# Fitting a minibinder to the loops of NlpE

This site on copper resistance protein NlpE, from Sphingomonadales, posed a mixed chemical problem. It consisted mostly of loops, with nonpolar side chains scattered among charges and backbone groups that are costly to strip of water. All structures and binding outcomes here came from computation, and none was measured.

Target sequence: MRLPATVSLITLAALAACQQAPTEPTAPVEPAATTAATAATPAPDGAHNSRNSVDWAGRYIGTLPCASCPGIDTVLTLADNGTYTLEETYREQAEGTMAPVTGKFTWSADGSIITLDDAADGAAYKVGEGQLSRLGEGGAEVTGAMARDYVLTKQG

Starting binder: QRYRRIYLRLSKDDDDDDDIIDLRLYDGDEEIAEAEIPENGTVTILGFTFKLYKTGKNGSLQITDENGDTVFFLFNLKKLKPKKQELPFYLKLR

In silico complex, binder last:
Amino acid sequence: MRLPATVSLITLAALAACQQAPTEPTAPVEPAATTAATAATPAPDGAHNSRNSVDWAGRYIGTLPCASCPGIDTVLTLADNGTYTLEETYREQAEGTMAPVTGKFTWSADGSIITLDDAADGAAYKVGEGQLSRLGEGGAEVTGAMARDYVLTKQG
Amino acid sequence: QRYRRIYLRLSKDDDDDDDIIDLRLYDGDEEIAEAEIPENGTVTILGFTFKLYKTGKNGSLQITDENGDTVFFLFNLKKLKPKKQELPFYLKLR
């Protein structure tokens, strides 16, 4: 018979127990480690994410689903310096071609998702090889038969 | 399980202070559901969750089925017409 307590166990070693030894390193030993690690950079993510392994900068084109029109022709250009240009045309809408929008985007902590700033309403995209997949609110990813309707494909 | 083509209509009263969006669903010509969704509101209809997100004149309608599968449609609030609009998706009905 397996004991539930086994699980509570060792994993709970994360417990304060560490604290007794722990001595929080802030004190010590490593002058560079303490300051540099904290001040300079987010913790490195794994070596293989889209941010550092995919040729993501460039011009992406697709048509996104629209509830008020047949589709939104979308051109999103990502620059290496963390800026974007967004061009949208709502098909069959009066004033459907929007003025181009520029702004800055940020990467998720794991380097897989970019989020545009408020100038583009915080639109988020999962970054893949040669493509951007538009995410819904809360990072919802579209799956199934409509998944490809949310993909912008890199030109070139 | 059965997949049905569902028609969606979003409309807004001409009252400028009204942030409420009327959502109607149709199976063919038959209205099968109606709900009013406030700005950033949520309703559940026929086991599907509809979430309205709005930023100024732009919005997004997110639809999640009972399995958690999600699609969304973008729209402009000033362009919501009172007529039914066919959307290219299928909802799984039980």

Initially, the binder's seventh strand, V71 to F75, lay across target P65 to A67, R134 to G136, M146 and Y150. Each candidate was built from the best design so far, the incumbent, and compared with it.

## F75P and Y90E

Relative to the start, F75P with Y90E made the predicted interaction stronger, and both were kept. Binder F75 had rested on target A67, whereas proline only grazed target P65 and R134. Binder position 90, on strand 8, had no steady contact either way. Elsewhere, binder S60 and Q62 engaged target E137, so a resettled interface may explain the gain, though neither substitution was isolated.

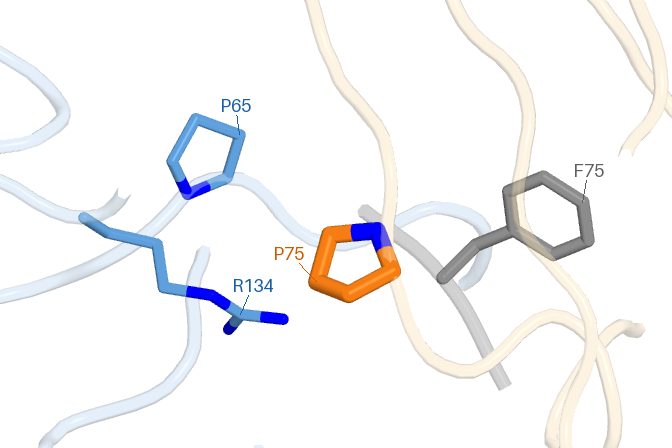
F75P near target P65 and R134, with the old binder overlaid on the new pose, the old side chain gray, the new orange and the target blue. Each close-up shows one of several predicted models, with close polar atoms joined by dashes; the description keeps to bonds found in a majority of the models.

## L10I and N58M

With L10I and N58M, binding was expected to decrease, so the incumbent stayed. Binder loop residue N58 had hydrogen-bonded to target D121, which a methionine side chain could not do. That loss was a plausible cause, although binder position 10, on strand 1 and out of contact throughout, could have acted through the fold.

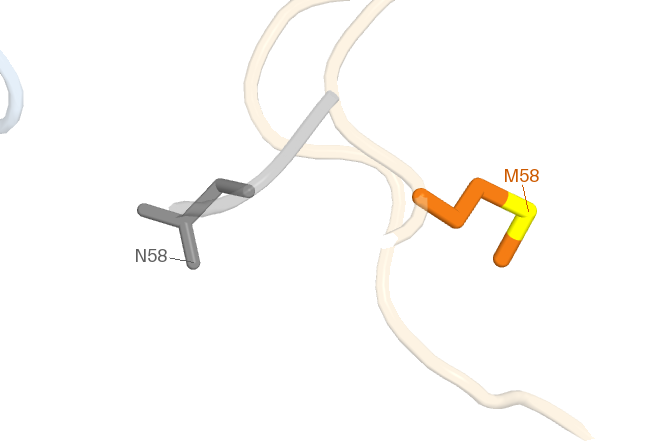
N58M, with the old binder overlaid on the new pose and no target residue close enough to draw.

## F72Y, F73Y and L80I

F72Y, F73Y and L80I made for an essentially unchanged binder in the predictions and were dropped. On strand 7, Y72 settled against target M146, while Y73 gained a hydrogen bond to target E137 but left target R134. Binder loop position 80 lost its light touch on target A67 and S68. Gains and losses may have cancelled.

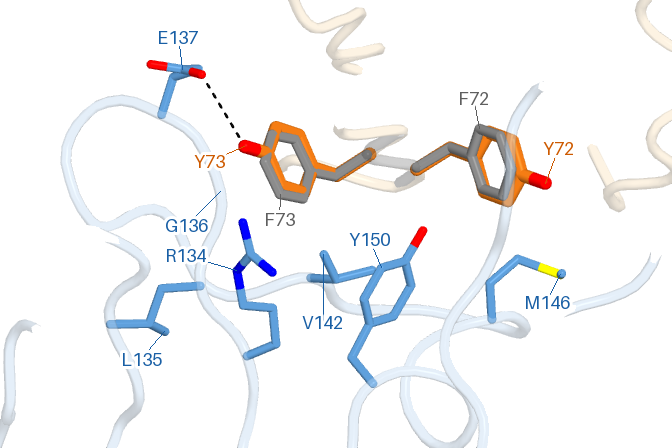
F73Y and F72Y among target R134, E137, M146 and Y150.

## F72L, F73Y and N76K

Relative to the incumbent, F72L, F73Y and N76K made the modelled interaction neither stronger nor weaker, and none was retained. Binder L72 reached target M146, and binder Y73 repeated its exchange. Binder loop position 76 traded a hydrogen bond to target Y90 for a salt bridge with target E88. The new polar pairings perhaps only repaid the cost of shedding water.

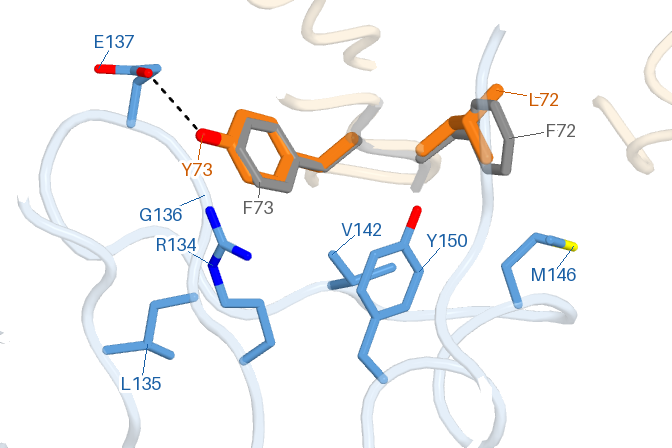
F73Y and F72L among target R134, E137, M146 and Y150.

## K57R and P75A

With K57R and P75A, binding was expected to stay about level, leaving the incumbent in place. Binder loop residue R57 formed a salt bridge with target D121 and bonded to the target's D118 backbone, where lysine had held nothing steadily. Binder A75 still brushed target R134, suggesting that proline itself was not essential.

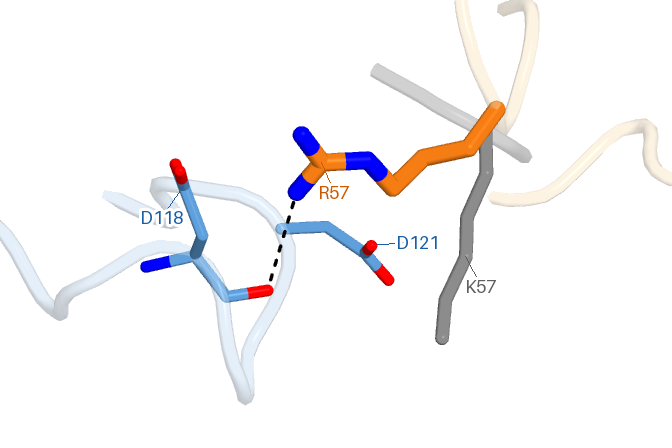
K57R beside target D118 and D121.

## Q62L, L80Y, K83E and Q85I

Q62L, L80Y, K83E and Q85I made for a far worse predicted binder and were discarded. On strand 6, Q62 had lain against target G136 and E137, hydrogen-bonding to the latter's backbone. Leucine lacked the necessary amide, and binder S60 also lost its bond to target E137. Disrupting this polar cluster probably outweighed the contacts of binder Y80 and E83 with target S68, and of binder I85 with target A67.

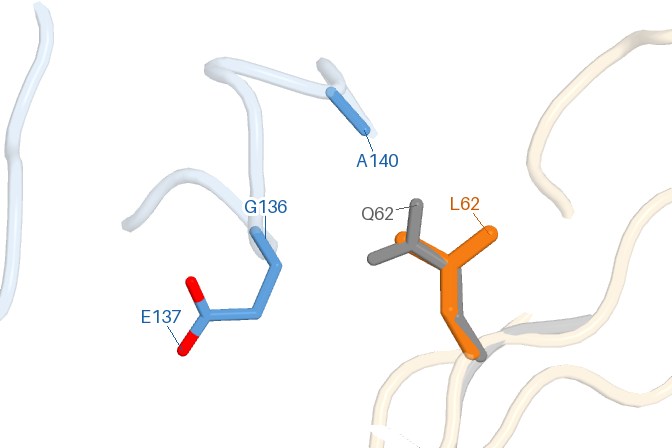
Q62L beside target G136, E137 and A140.

## Y53F, Q62M, L74F and Q85R

Y53F, Q62M, L74F and Q85R made the computed interaction weaker, and the incumbent stood. On strand 5, F53 still met target E137. Binder F74 spread from target P65 onto C66 and A67, and binder R85 bonded to the target backbone at C66 and C69. Binder M62, however, lost glutamine's bond to target E137, again implicating that amide without isolating it.

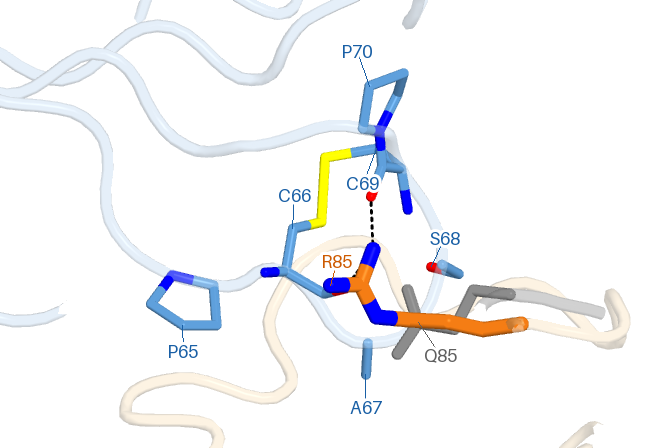
Q85R beside the target loop from P65 to P70.

## D14S, L46D, T70V and K79R

Once D14S, L46D, T70V and K79R entered the binder's loops, binding was expected to fall, so none was kept. Positions 14 and 46 never steadily met the target. Binder V70 retained its backbone bonds to target T143 but lost target A140, while binder R79 added a hydrogen bond to target Q93. The pose shifted, and the contacts offered no clear cause.

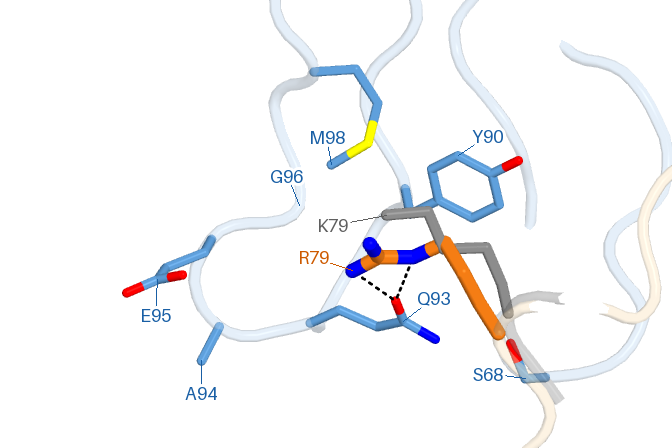
K79R near target S68, Y90 and Q93, with the old binder overlaid on the new pose.

## T70V, Q85N and F89I

T70V, Q85N and F89I made for a better predicted binder, which became the incumbent. Binder V70 preserved threonine's contacts with target A140, V142 and T143. On strand 8, I89 skimmed target M146 as phenylalanine had, while N85 turned a glancing contact into a hydrogen bond to the target's S68 backbone. The shorter amide may have fitted that loop better, but the credit belonged to the set.

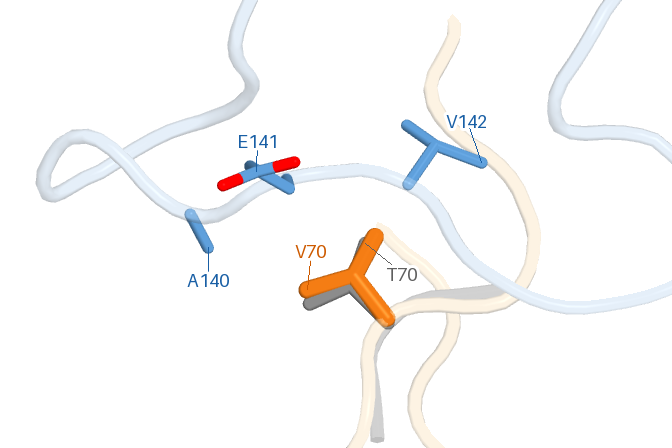
T70V beside target A140, E141 and V142.

## T55R, K57R and P75Q

Relative to the new incumbent, T55R, K57R and P75Q left the predicted interaction about as strong and were not adopted. Binder loop position 55 exchanged a hydrogen bond with target E137 for a salt bridge, and binder Q75 bonded to target R134. Binder R57 found no steady partner this time. The binder's K78 and N85 lost their bonds to target S68, possibly offsetting the additions.

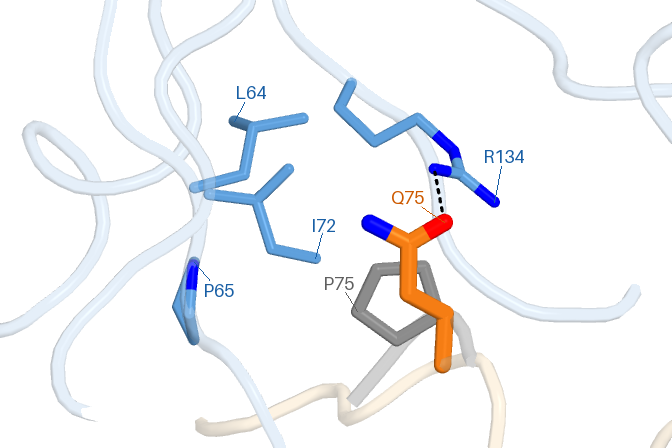
P75Q among target L64, P65, I72 and R134.

## V70F, V71E, F72W and L80R

With V70F, V71E, F72W and L80R, binding was expected to drop sharply, and the candidate was rejected. Binder F70 added target E141 and G144, but binder W72 lost target P65, and position 80 moved from target A67 to target Y90. Binder E71 put a charge near target V142 and M146. Extra bulk and a carboxylate near nonpolar groups may have caused the accompanying shift in pose.

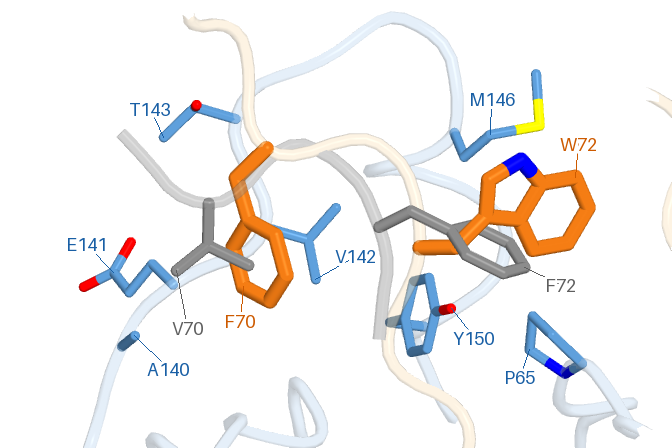
V70F and F72W near target P65, V142 and M146.

## Y53A, L74D and L87M

Y53A, L74D and L87M made for a far worse binder in the models and were set aside. Alanine removed the ring that had leaned on target E137, and binder T55 lost that residue too. Binder D74 bonded to the target's A67 backbone but left target P65, probably a poor exchange on a nonpolar patch. On strand 8, M87 gained closer contact with target C66 and A67 without rescuing the set.

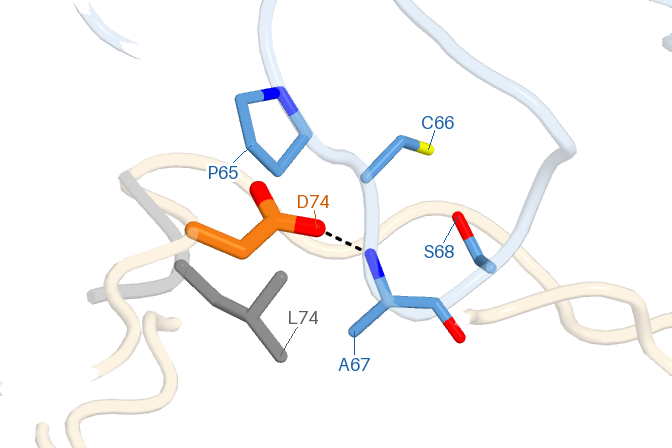
L74D beside target P65, C66, A67 and S68.

## V70T, F73Y and I89Y

V70T, F73Y and I89Y made the predicted interaction weaker, so the incumbent remained. Binder T70 kept valine's contacts, binder Y73 again exchanged target R134 for a bond to target E137, and binder Y89 pressed against target P65 and M146. The binder's K78 and N85 released target S68, but that had also happened in a level candidate, leaving the cause uncertain.

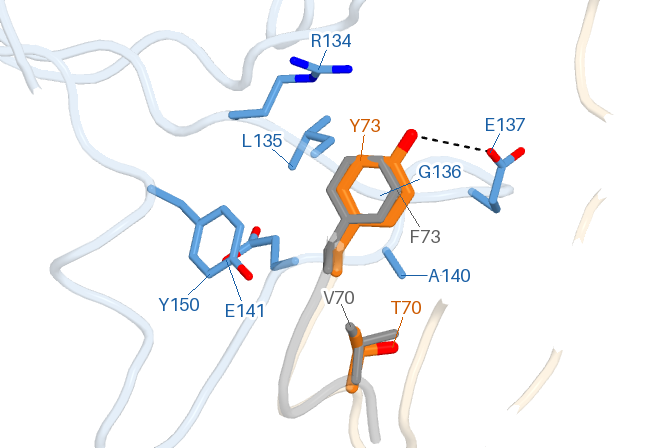
F73Y and V70T near target R134, E137, A140 and Y150.

## F72V, L74N, K78E and N85R

With F72V, L74N, K78E and N85R, binding was expected to decrease greatly, and all were dropped. Binder V72 and N74 both lost target P65, and V72 only brushed target M146. Binder E78, in a loop, and R85 gave up bonds to target S68, although the arginine paired with target E92. Thinning the nonpolar face of strand 7 likely contributed.

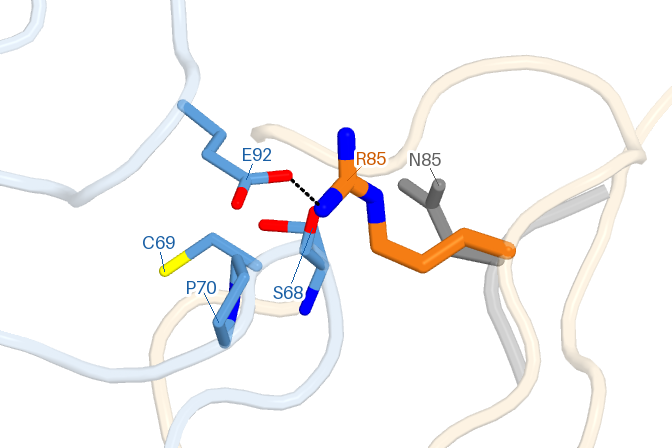
N85R near target S68, C69, P70 and E92.

## Y53H, L74F, P75F and L87F

Y53H, L74F, P75F and L87F made for a worse predicted binder and were not kept. Binder H53 stayed on target E137, binder F75 reached target L64, I72 and R134, and binder F87 covered target C66 and A67. Yet binder F74 lost target P65, and binder T55 lost target E137. The added rings may have displaced more useful contacts.

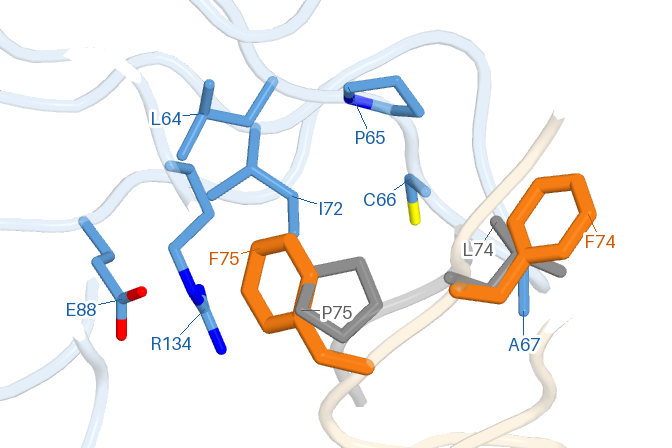
L74F and P75F among target L64 to A67, I72 and R134.

## R4K, Y7S, I37V and L77A

Relative to the incumbent, R4K, Y7S, I37V and L77A made the computed interaction stronger, and all were carried forward. Binder positions 4 and 7 on strand 1 and 37 on strand 3 had no steady target contact before or after, and loop position 77 lost a faint one with target A67. Elsewhere, binder Y3, K79 and K81 gained target G144, Y90 and S68, respectively, while other contacts lapsed. The benefit was presumably indirect.

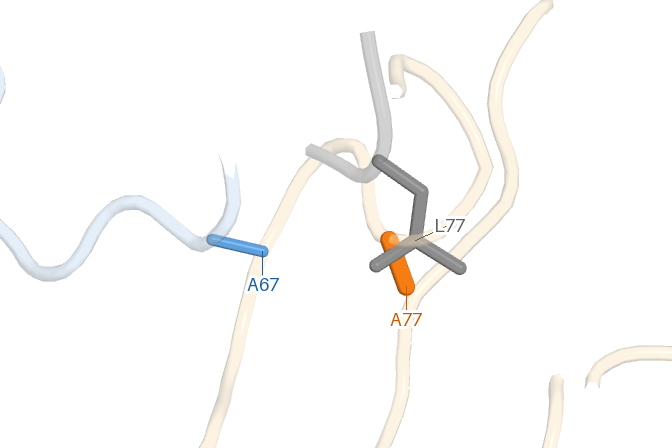
L77A near target A67.

## Y3F, Y53N, F73S and K81H

With Y3F, Y53N, F73S and K81H, binding was expected to fall steeply, and the incumbent held. The candidate could not be placed reliably, so its contacts were unknown. Previously, binder Y3 and K81 had bonded to the target backbone at A145 and S68, binder Y53 had met target E137, and binder F73 had covered target R134 to E137 and Y150. Removing those last two rings was a plausible cause.

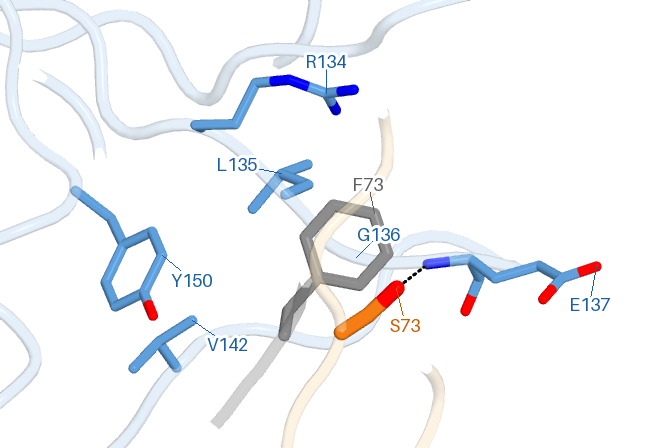
F73S with target R134 to E137, V142 and Y150.

## K12R, F73Q, E86T and L87V

K12R, F73Q, E86T and L87V made for a far worse predicted binder and were rejected. Binder Q73 kept its backbone bond to target Y150 but abandoned target R134 to E137, suggesting that the broad ring mattered. On strand 8, T86 lost a backbone pairing with target A67, which could also have hurt. Binder V87 still touched that alanine, and position 12 on strand 1 remained out of contact.

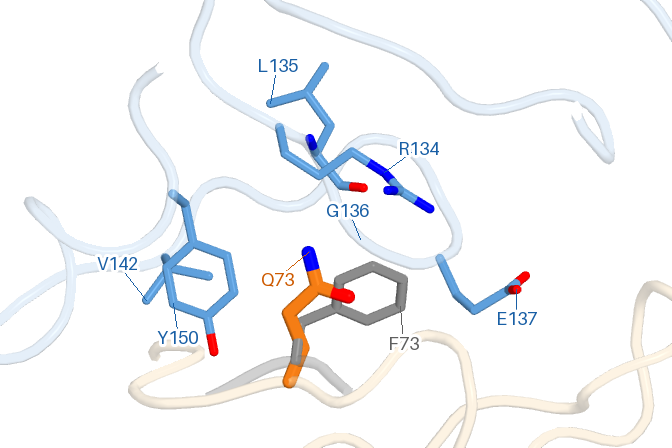
F73Q with target R134 to E137, V142 and Y150.

## The resulting design

The best design carried R4K, Y7S, I37V, T70V, F75P, L77A, Q85N, F89I and Y90E, and was predicted to bind far better than the start.

Final binder: QRYKRISLRLSKDDDDDDDIIDLRLYDGDEEIAEAEVPENGTVTILGFTFKLYKTGKNGSLQITDENGDVVFFLPNAKKLKPKKNELPIELKLR

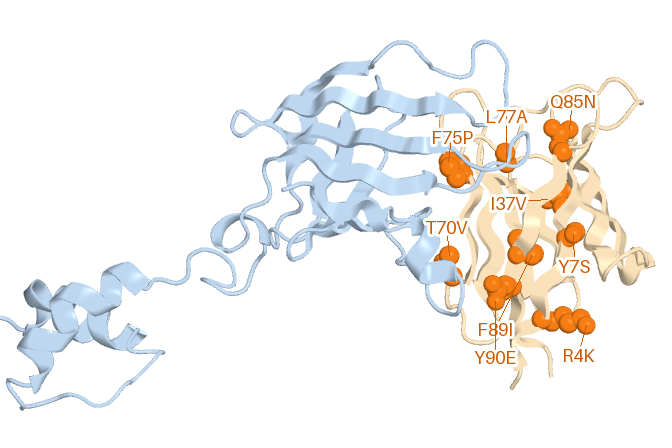
The final complex, with the target pale blue, the binder pale orange and side chains that differ from the start as orange spheres.

The predictions favored a nonpolar face on binder strand 7: F72 against target P65 and M146, F73 across target R134 to E137 and Y150, and L74 against target P65 and C66. Leucine or tyrosine appeared tolerable at binder position 72, as did alanine or glutamine at 75, while tyrosine at 73 brought no evident gain.

Around that face, they favored binder Y53's ring and the neutral hydrogen-bond donors T55, S60 and Q62 gathered at target E137. Hydrogen bonds involving backbone secured the edges, joining binder Y3, V70, K81 and E86 to target A145, T143, S68 and A67, respectively.

They disfavored candidates with small or nonaromatic polar residues at binder positions 53 and 73, polar residues at 74, nonpolar replacements for Q62, or several enlarged interface side chains at once. No candidate that added a salt bridge came out ahead. Because substitutions always came in groups, each preference remained an inference.